The target is the regulator of nucleoside diphosphate kinase from Algoriphagus.

Target sequence: MKLQLKESDYLIIRSLITNSKTQIPLNEKLKLEEEIQKSRIIKDRNFPPDVVCLGCRVEILDLNSMIKNTLIIVLPEEARIKEQKVSLFAPLAIALLGEKEGQIIQWKVQRGTLRLKIIKVEQAVD

Starting minibinder sequence: QYLSIFSMHASASVLDRIAARWRRAGGRPSEEERRRMFREAFGPGIDDEEDFRDFVEFMREYARQ

Computed backbone of the complex, before any changes:
């Protein structure tokens, strides 16, 4: 199944990945490149409102603990731990990008795998 | 066994590698080592001192598991 990637996000990601000054861990770079290659690129005007993209506020439910977490996917230089602003290059953001409300992703932690359900996607306006 | 604020920004594989180094330092890495670990986990754009202190407390527990 192909991920849905917003065209403007694709262009931004490609620009960042090809820039020699971009600091991204090699594993995350390779994973992101692979996911882009497999993605269906959707023009911004056609992009579904319930799919995770750059700038989205995303609510996730940890099905193991029933605890909710909220994050905003941002550019790397905008990342802030306490503000829940997670870099586009962070592994969790990469795993969420292109996923849809209601989807469950697997997330590795120290002692196993969490099931994280995407319960709300709020795309940025303007 | 849960999604922490720090595990939202770094993978378990990264945190596990840092935890192994933490343990090799006897659970008490130097401040220079802790700051290097922090930068490795979250990148140079995250440099808040409160976040660093919270990271140190998080790693004390994470590295014991």
């Amino acid at each position: 199944m192909k991920l849905q990637l917003k065209e403007s996000d694709y262009l931004i990601i490609r620009s960042l990945i090809t820039n020699s000054k971009t600091q991204i861990p090699l594993n995350e770079k390779l994973k992101l490149e692979e996911e882009i290659q497999k993605s269906r690129i959707i023009k911004d005007r056609n992009f579904p409102p319930d799919v995770v993209c750059l700038g989205c506020r995303v609510e996730i439910l940890d099905l193991n603990s029933m605890i909710k977490n909220t994050l905003i996917i941002v550019l790397p230089e905008e990342a802030r731990i306490k503000e829940q602003k997670v870099s586009l290059f962070a592994p969790l953001a990469i795993a969420l990008l292109g996923e849809k409300e209601g989807q469950i992703i697997q997330w590795k932690v120290q002692r196993g795998t969490l099931r994280l359900k995407i319960i709300k996607v709020e795309q940025a306006v303007d | 066994q849960y999604l922490s604020i720090f595990s939202m920004h770094a993978s378990a594989s990264v945190l596990d590698r840092i935890a192994a180094r933490w343990r090799r330092a006897g659970g008490r890495p130097s401040e220079e080592e802790r700051r290097r670990m922090f930068r490795e986990a979250f990148g140079p754009g995250i440099d808040d001192e409160e976040d660093f202190r919270d990271f140190v407390e998080f790693m004390r527990e994470y590295a014991r598991q």

All structures and binding outcomes here were predicted from models of the complex, and none was measured.

## Trial 1: M8L and G45H

The binder mutations M8L and G45H together increased predicted affinity. In the first helix, M8 had packed against target N69, L71, V86 and L92, whereas the shorter leucine kept only N69. In a loop, G45 had merely grazed target A79 and R80, while histidine supplied a ring that lay against P76 and E77. Binder Q1 and L3 also gained packing on target V109 and L114, respectively, and binder F38 lost it on target I81. The new loop contact may have helped, but neither mutation was tested alone. Both were carried forward.

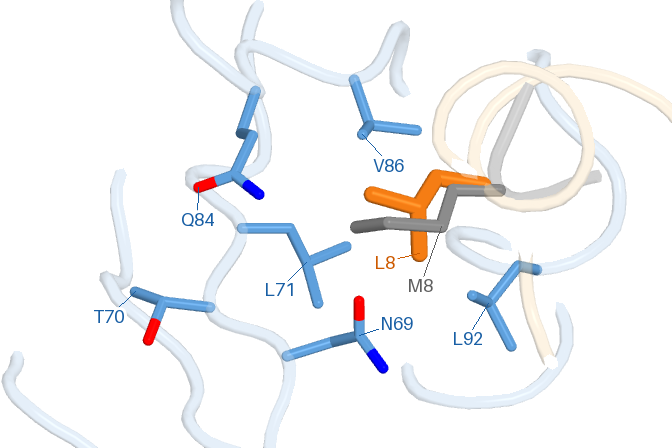
M8L near target N69, L71, V86 and L92, with the old side chain in gray, the new one in orange and target residues in blue. Throughout, dashed lines are the polar contacts of just the one model drawn; the discussion ignores those that don't recur across predictions.

## Trial 2: L8S and D51T

With L8S and D51T, the binder was less likely to bind, by the model, than the best design so far. The small, polar serine gave up leucine's packing on target N69, and binder L3 slipped off target L114 and L116 toward L92. In the fourth helix, threonine kept aspartate's contact with target I81 but could not form its salt bridge to K82. Either mutation could have been responsible, and both were dropped.

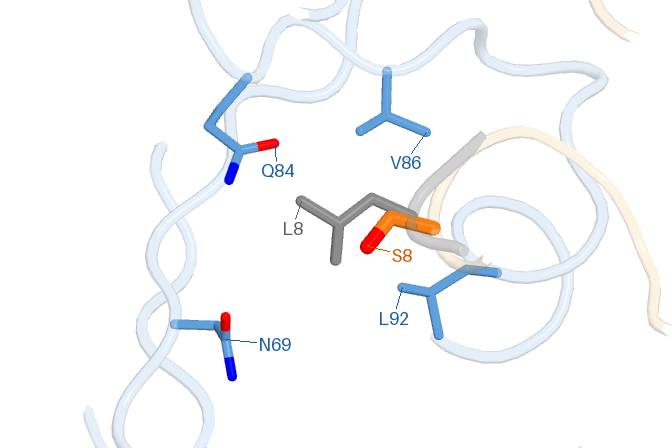
L8S near target N69, Q84, V86 and L92.

## Trial 3: H45R

H45R was predicted to destabilize the complex. Histidine had rested on both target P76 and E77, but arginine kept only E77 and formed no salt bridge despite its positive charge. A compact ring may suit the proline surface better than a long, flexible chain does. Binder F38 regained its contact with target I81, but the design still ranked lower, so H45 stayed.

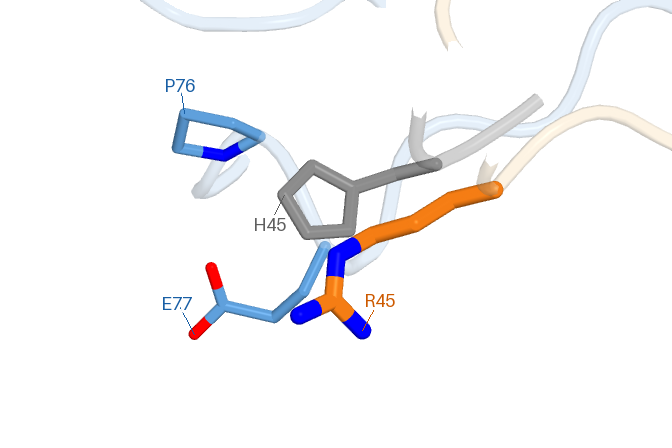
H45R beside target P76 and E77.

## Trial 4: A12E

Predicted affinity decreased with A12E, in the binder's second helix. Glutamate preserved alanine's packing on target V109 and added a hydrogen bond to the backbone of Q110. However, binder Y62 lost its own hydrogen bond to Q110, and binder L8 left target N69. The larger, charged side chain may have disturbed more than its new bond was worth, and alanine was retained.

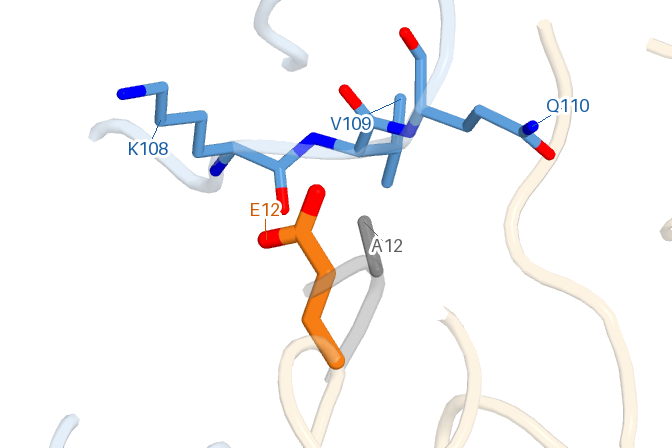
A12E near target K108, V109 and Q110.

## Trial 5: Y62N

Y62N, in the fourth helix, made binding less likely in the model. Tyrosine had packed on target Q110 and hydrogen-bonded to it through the binder's backbone, while asparagine hardly reached it. Binder D16 took up packing and hydrogen bonding with Q110, and binder L8 lost target N69. The bulky ring probably held this region in a way that the substitute contacts could not. The mutation was discarded.

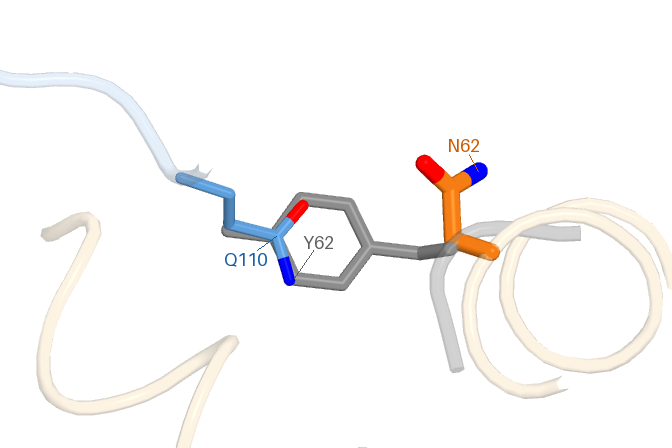
Y62N beside target Q110.

## Trial 6: V14Q

The second-helix mutation V14Q was predicted to stabilize the complex. Valine had made no lasting contact with the target, and glutamine only brushed target E28 and P91. A polar, helix-friendly residue may suit this peripheral position, though such faint contacts do not explain the gain. Q14 became part of the best design so far.

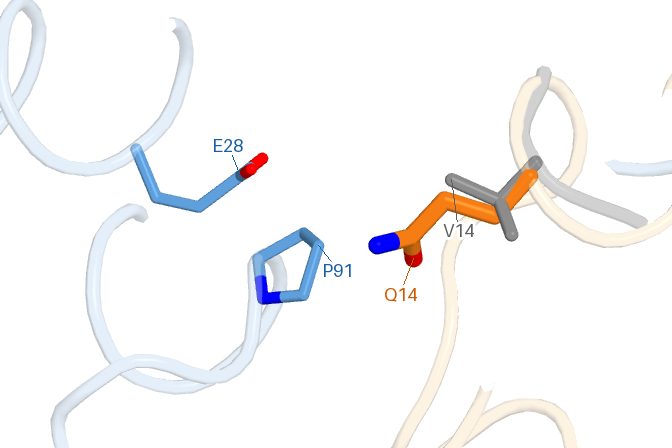
V14Q near target E28 and P91.

## Trial 7: I5K and D51F

Combining I5K with D51F left predicted affinity essentially unchanged. In the first helix, I5 had packed on target I81 and K82, but lysine made no stable contact. F51 kept the packing on I81 without the salt bridge to K82. Binder F6 and F42 also lost I81, and binder D54 lost its bridge to K82. Binder D48 formed a new bridge to that lysine, which may have offset the losses. Neither mutation was kept.

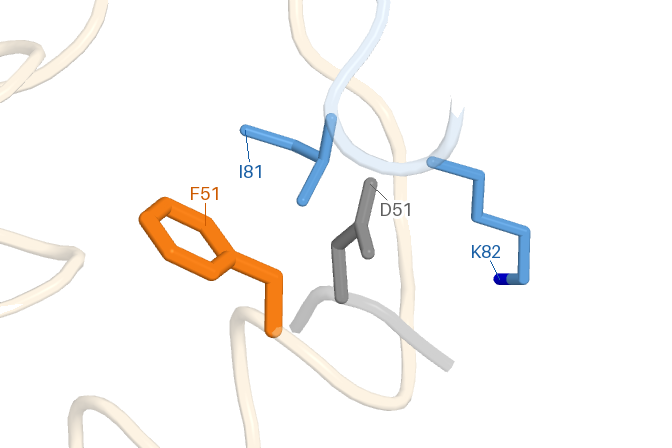
D51F beside target I81 and K82.

## Trial 8: H9F

H9F, in the first helix, made the binder neither more nor less likely to bind, by the model. Histidine had packed on target I81 and V86, and phenylalanine extended this to R80, Q84 and K85. Both rings covered the hydrophobic pair, and the added contact with polar neighbors apparently contributed little. Histidine remained.

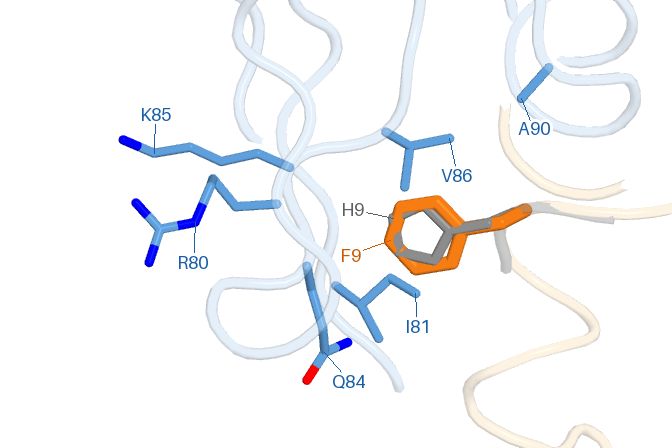
H9F among target R80, I81, Q84, K85 and V86.

## Trial 9: D51Q

Predicted affinity fell sharply with D51Q. The neutral glutamine still packed against target I81 and K82, but the salt bridge from position 51 disappeared, as did the one from binder D54. Unlike in trial 7, no replacement bridge appeared. This suggested that K82 needed an acidic partner, even if that partner could come from another position. D51 was retained.

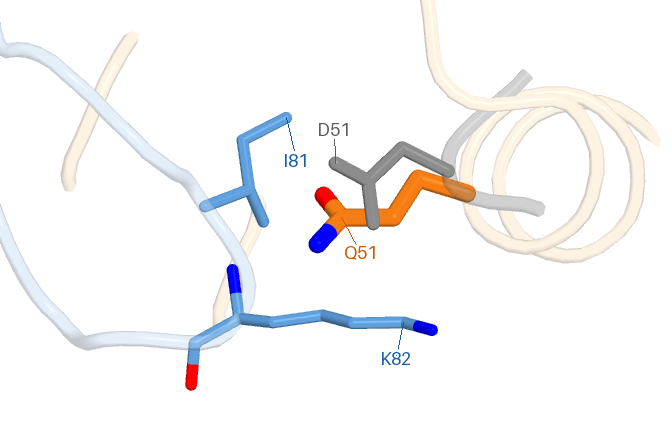
D51Q beside target I81 and K82.

## Trial 10: Y2H

Y2H had no clear effect on the predicted stability of the complex. In the binder's N-terminal loop, tyrosine had only skimmed target L114, and histidine packed on target I67 instead. This peripheral contact seemed to matter little, and the mutation was not adopted.

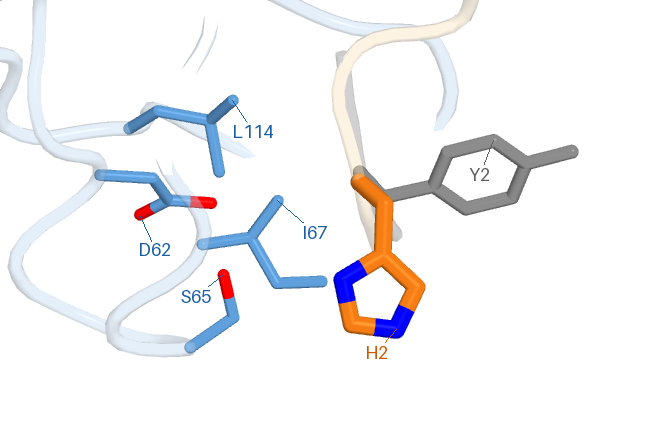
Y2H near target D62, S65, I67 and L114.

## Trial 11: P44L

The model rated the binder less likely to bind after P44L. This loop proline had lightly touched target Q23, and leucine packed against it more fully, so the contacts alone did not account for the decline. Proline restricts the backbone and may have helped position binder H45 and I46. It stayed in place.

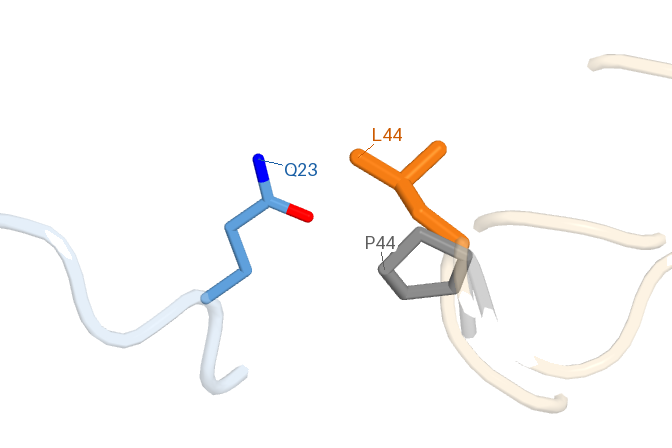
P44L beside target Q23.

## Trial 12: F42L

F42L, in the third helix, increased predicted affinity. Phenylalanine and leucine both packed on target I81, so the partner did not change. Because several binder side chains gathered around that isoleucine, a smaller hydrophobic residue may have fitted among them more easily. L42 was carried forward.

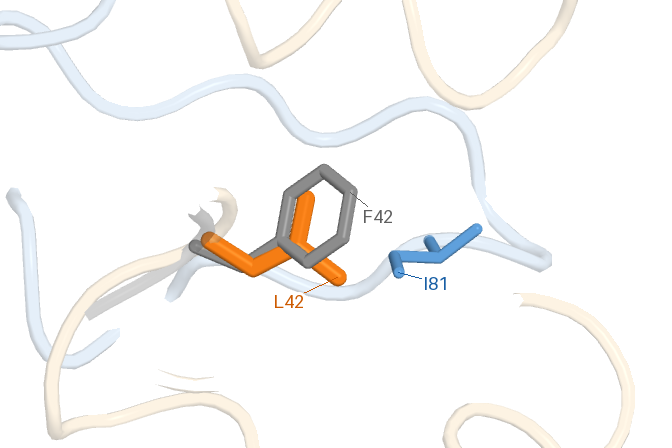
F42L beside target I81.

## Trial 13: H9F

H9F was tried again, now with L42 present, and predicted affinity held roughly steady. Phenylalanine kept histidine's contacts with target I81 and V86 and added K85. Binder L8 picked up target Q84, while binder Q1 lost target R111. Either ring seemed adequate here, and H9 was kept.

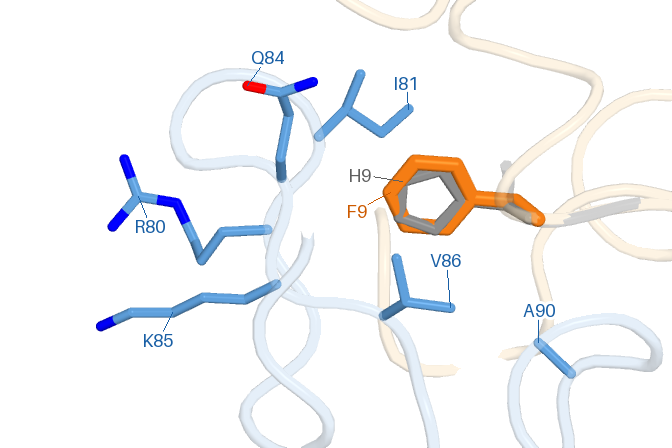
H9F near target I81, K85 and V86.

## Trial 14: E32A

E32A, in the third helix, was predicted neither to stabilize nor to destabilize the complex. Neither glutamate nor alanine had sustained contact with the target, consistent with a position outside the interface. The best design so far was unchanged.

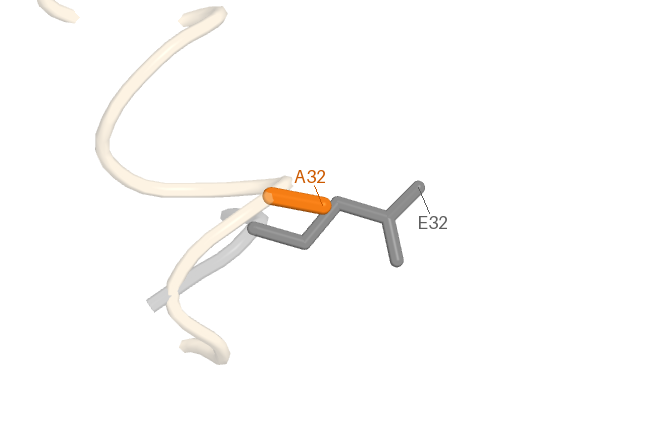
E32A, with no target residue close enough to be drawn.

## Trial 15: L8M and L42F

Restoring two starting residues with L8M and L42F decreased predicted affinity. L8 had by then been making only light contacts, and methionine packed more firmly on target L71, V86 and L92. F42 touched target I81, as leucine had. Meanwhile, binder L3 lost target L114, and binder P44 lost target Q23. Undoing trial 12 could explain the decline, leaving methionine's own effect uncertain. Both leucines stayed.

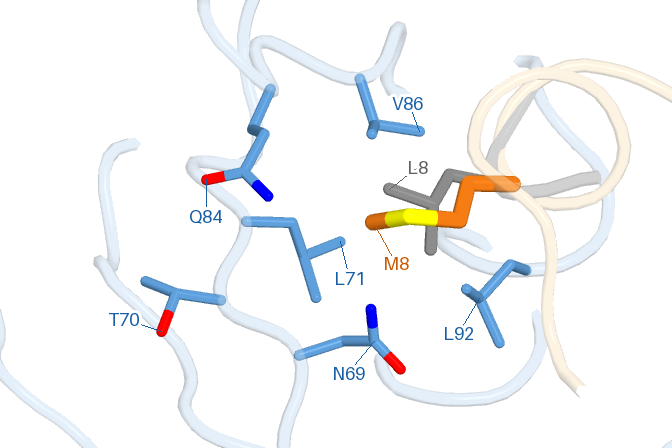
L8M near target N69, L71, V86 and L92.

## Trial 16: L42V and V56I

Together, L42V and V56I made the binder more likely to bind, by the model. Valine maintained the packing on target I81 with a still smaller side chain. Position 56, in the fourth helix, had no persistent target contact before or after, so any effect there was probably indirect. The result fitted a preference for less bulk at position 42, but the credit could not be divided. Both mutations entered the best design so far.

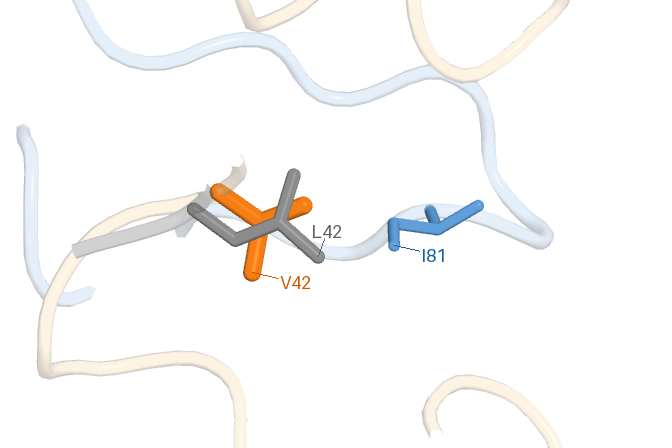
L42V beside target I81.

## Trial 17: F38Y

F38Y was predicted to destabilize the complex severely. Both rings, in the third helix, only grazed target I81, and the one contact change was added packing of binder D51 on target K82. Neither observation explained so large a loss. Tyrosine's hydroxyl may have been poorly accommodated among hydrophobic neighbors. Phenylalanine was retained.

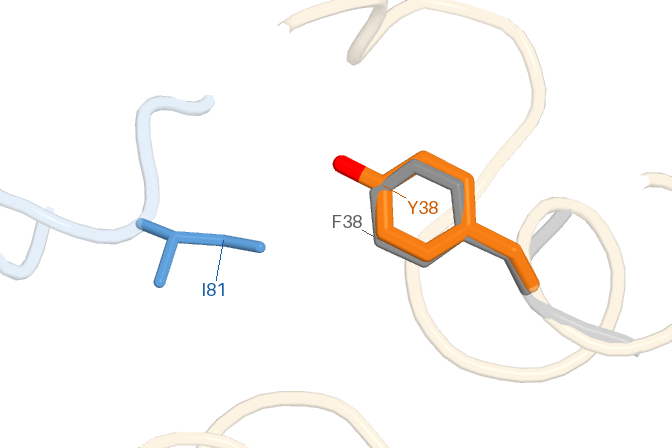
F38Y near target I81.

## Trial 18: H45W and D51E

Predicted affinity dropped with H45W and D51E. Tryptophan packed on target P76 and E77, as histidine had. The longer glutamate hydrogen-bonded to the backbone of target I81 and K82 but, although still acidic, did not keep the salt bridge to K82. Binder D54 lost its bridge too, binder Q1 left target V109, and binder F38 gained packing on I81. The missing charge pairs were a plausible cause, though tryptophan may have contributed. Neither mutation was kept.

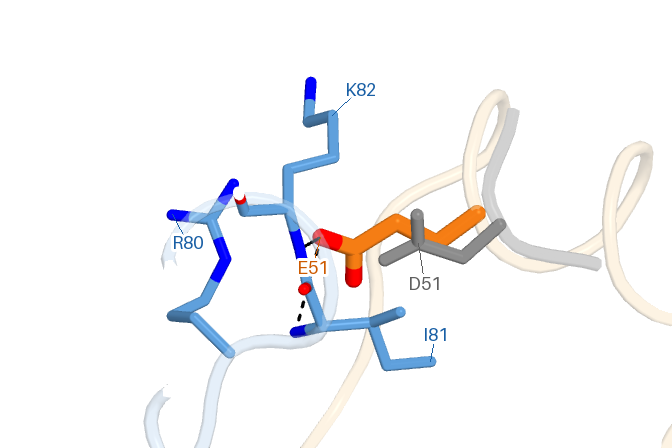
D51E near target R80, I81 and K82.

## The final design and what the target favors

The best design overall came from trial 16 and carried M8L, V14Q, F42V, G45H and V56I. It was far more likely to bind than the starting design, by the model, and its interface was predicted with confidence.

Final sequence: QYLSIFSLHASASQLDRIAARWRRAGGRPSEEERRRMFREAVGPHIDDEEDFRDFIEFMREYARQ

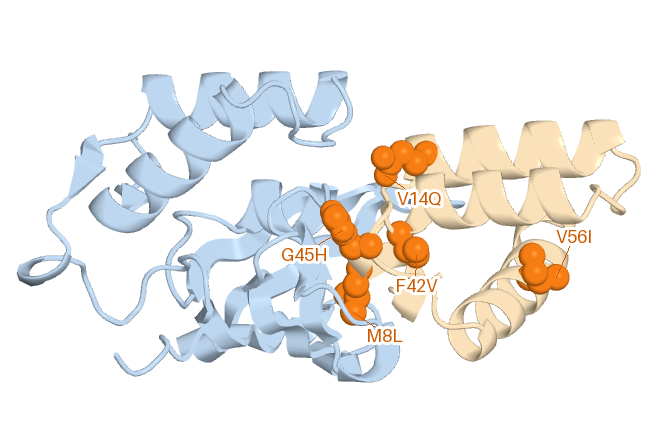
The final complex, with the target in pale blue, the binder in pale orange and side chains that differ from the start as orange spheres.

The predictions favor a largely hydrophobic cluster around target I81, formed here by binder I5, F6, H9, V42, I46 and D51. Position 42 prefers a modest aliphatic side chain to phenylalanine, while position 9 accepts histidine or phenylalanine. Next door, target K82 calls for acidic partners, supplied by binder D51 and D54.

Around this center, the models favor histidine at binder position 45 against target P76 and E77, proline at 44, a small residue at 12 against target V109, and tyrosine at 62 against target Q110. Glutamine is preferred to valine at 14, and binder L3 adds packing on target N69, L114 and L116. L8 and I56 belong to the best combination, but their individual value is unknown.

The changes to avoid, by these predictions, are above all tyrosine at 38 and any that leave target K82 without a salt bridge, followed by glutamate at 12, leucine at 44, arginine at 45 and asparagine at 62. An added contact is not enough in itself to raise predicted affinity, particularly when it displaces an existing one.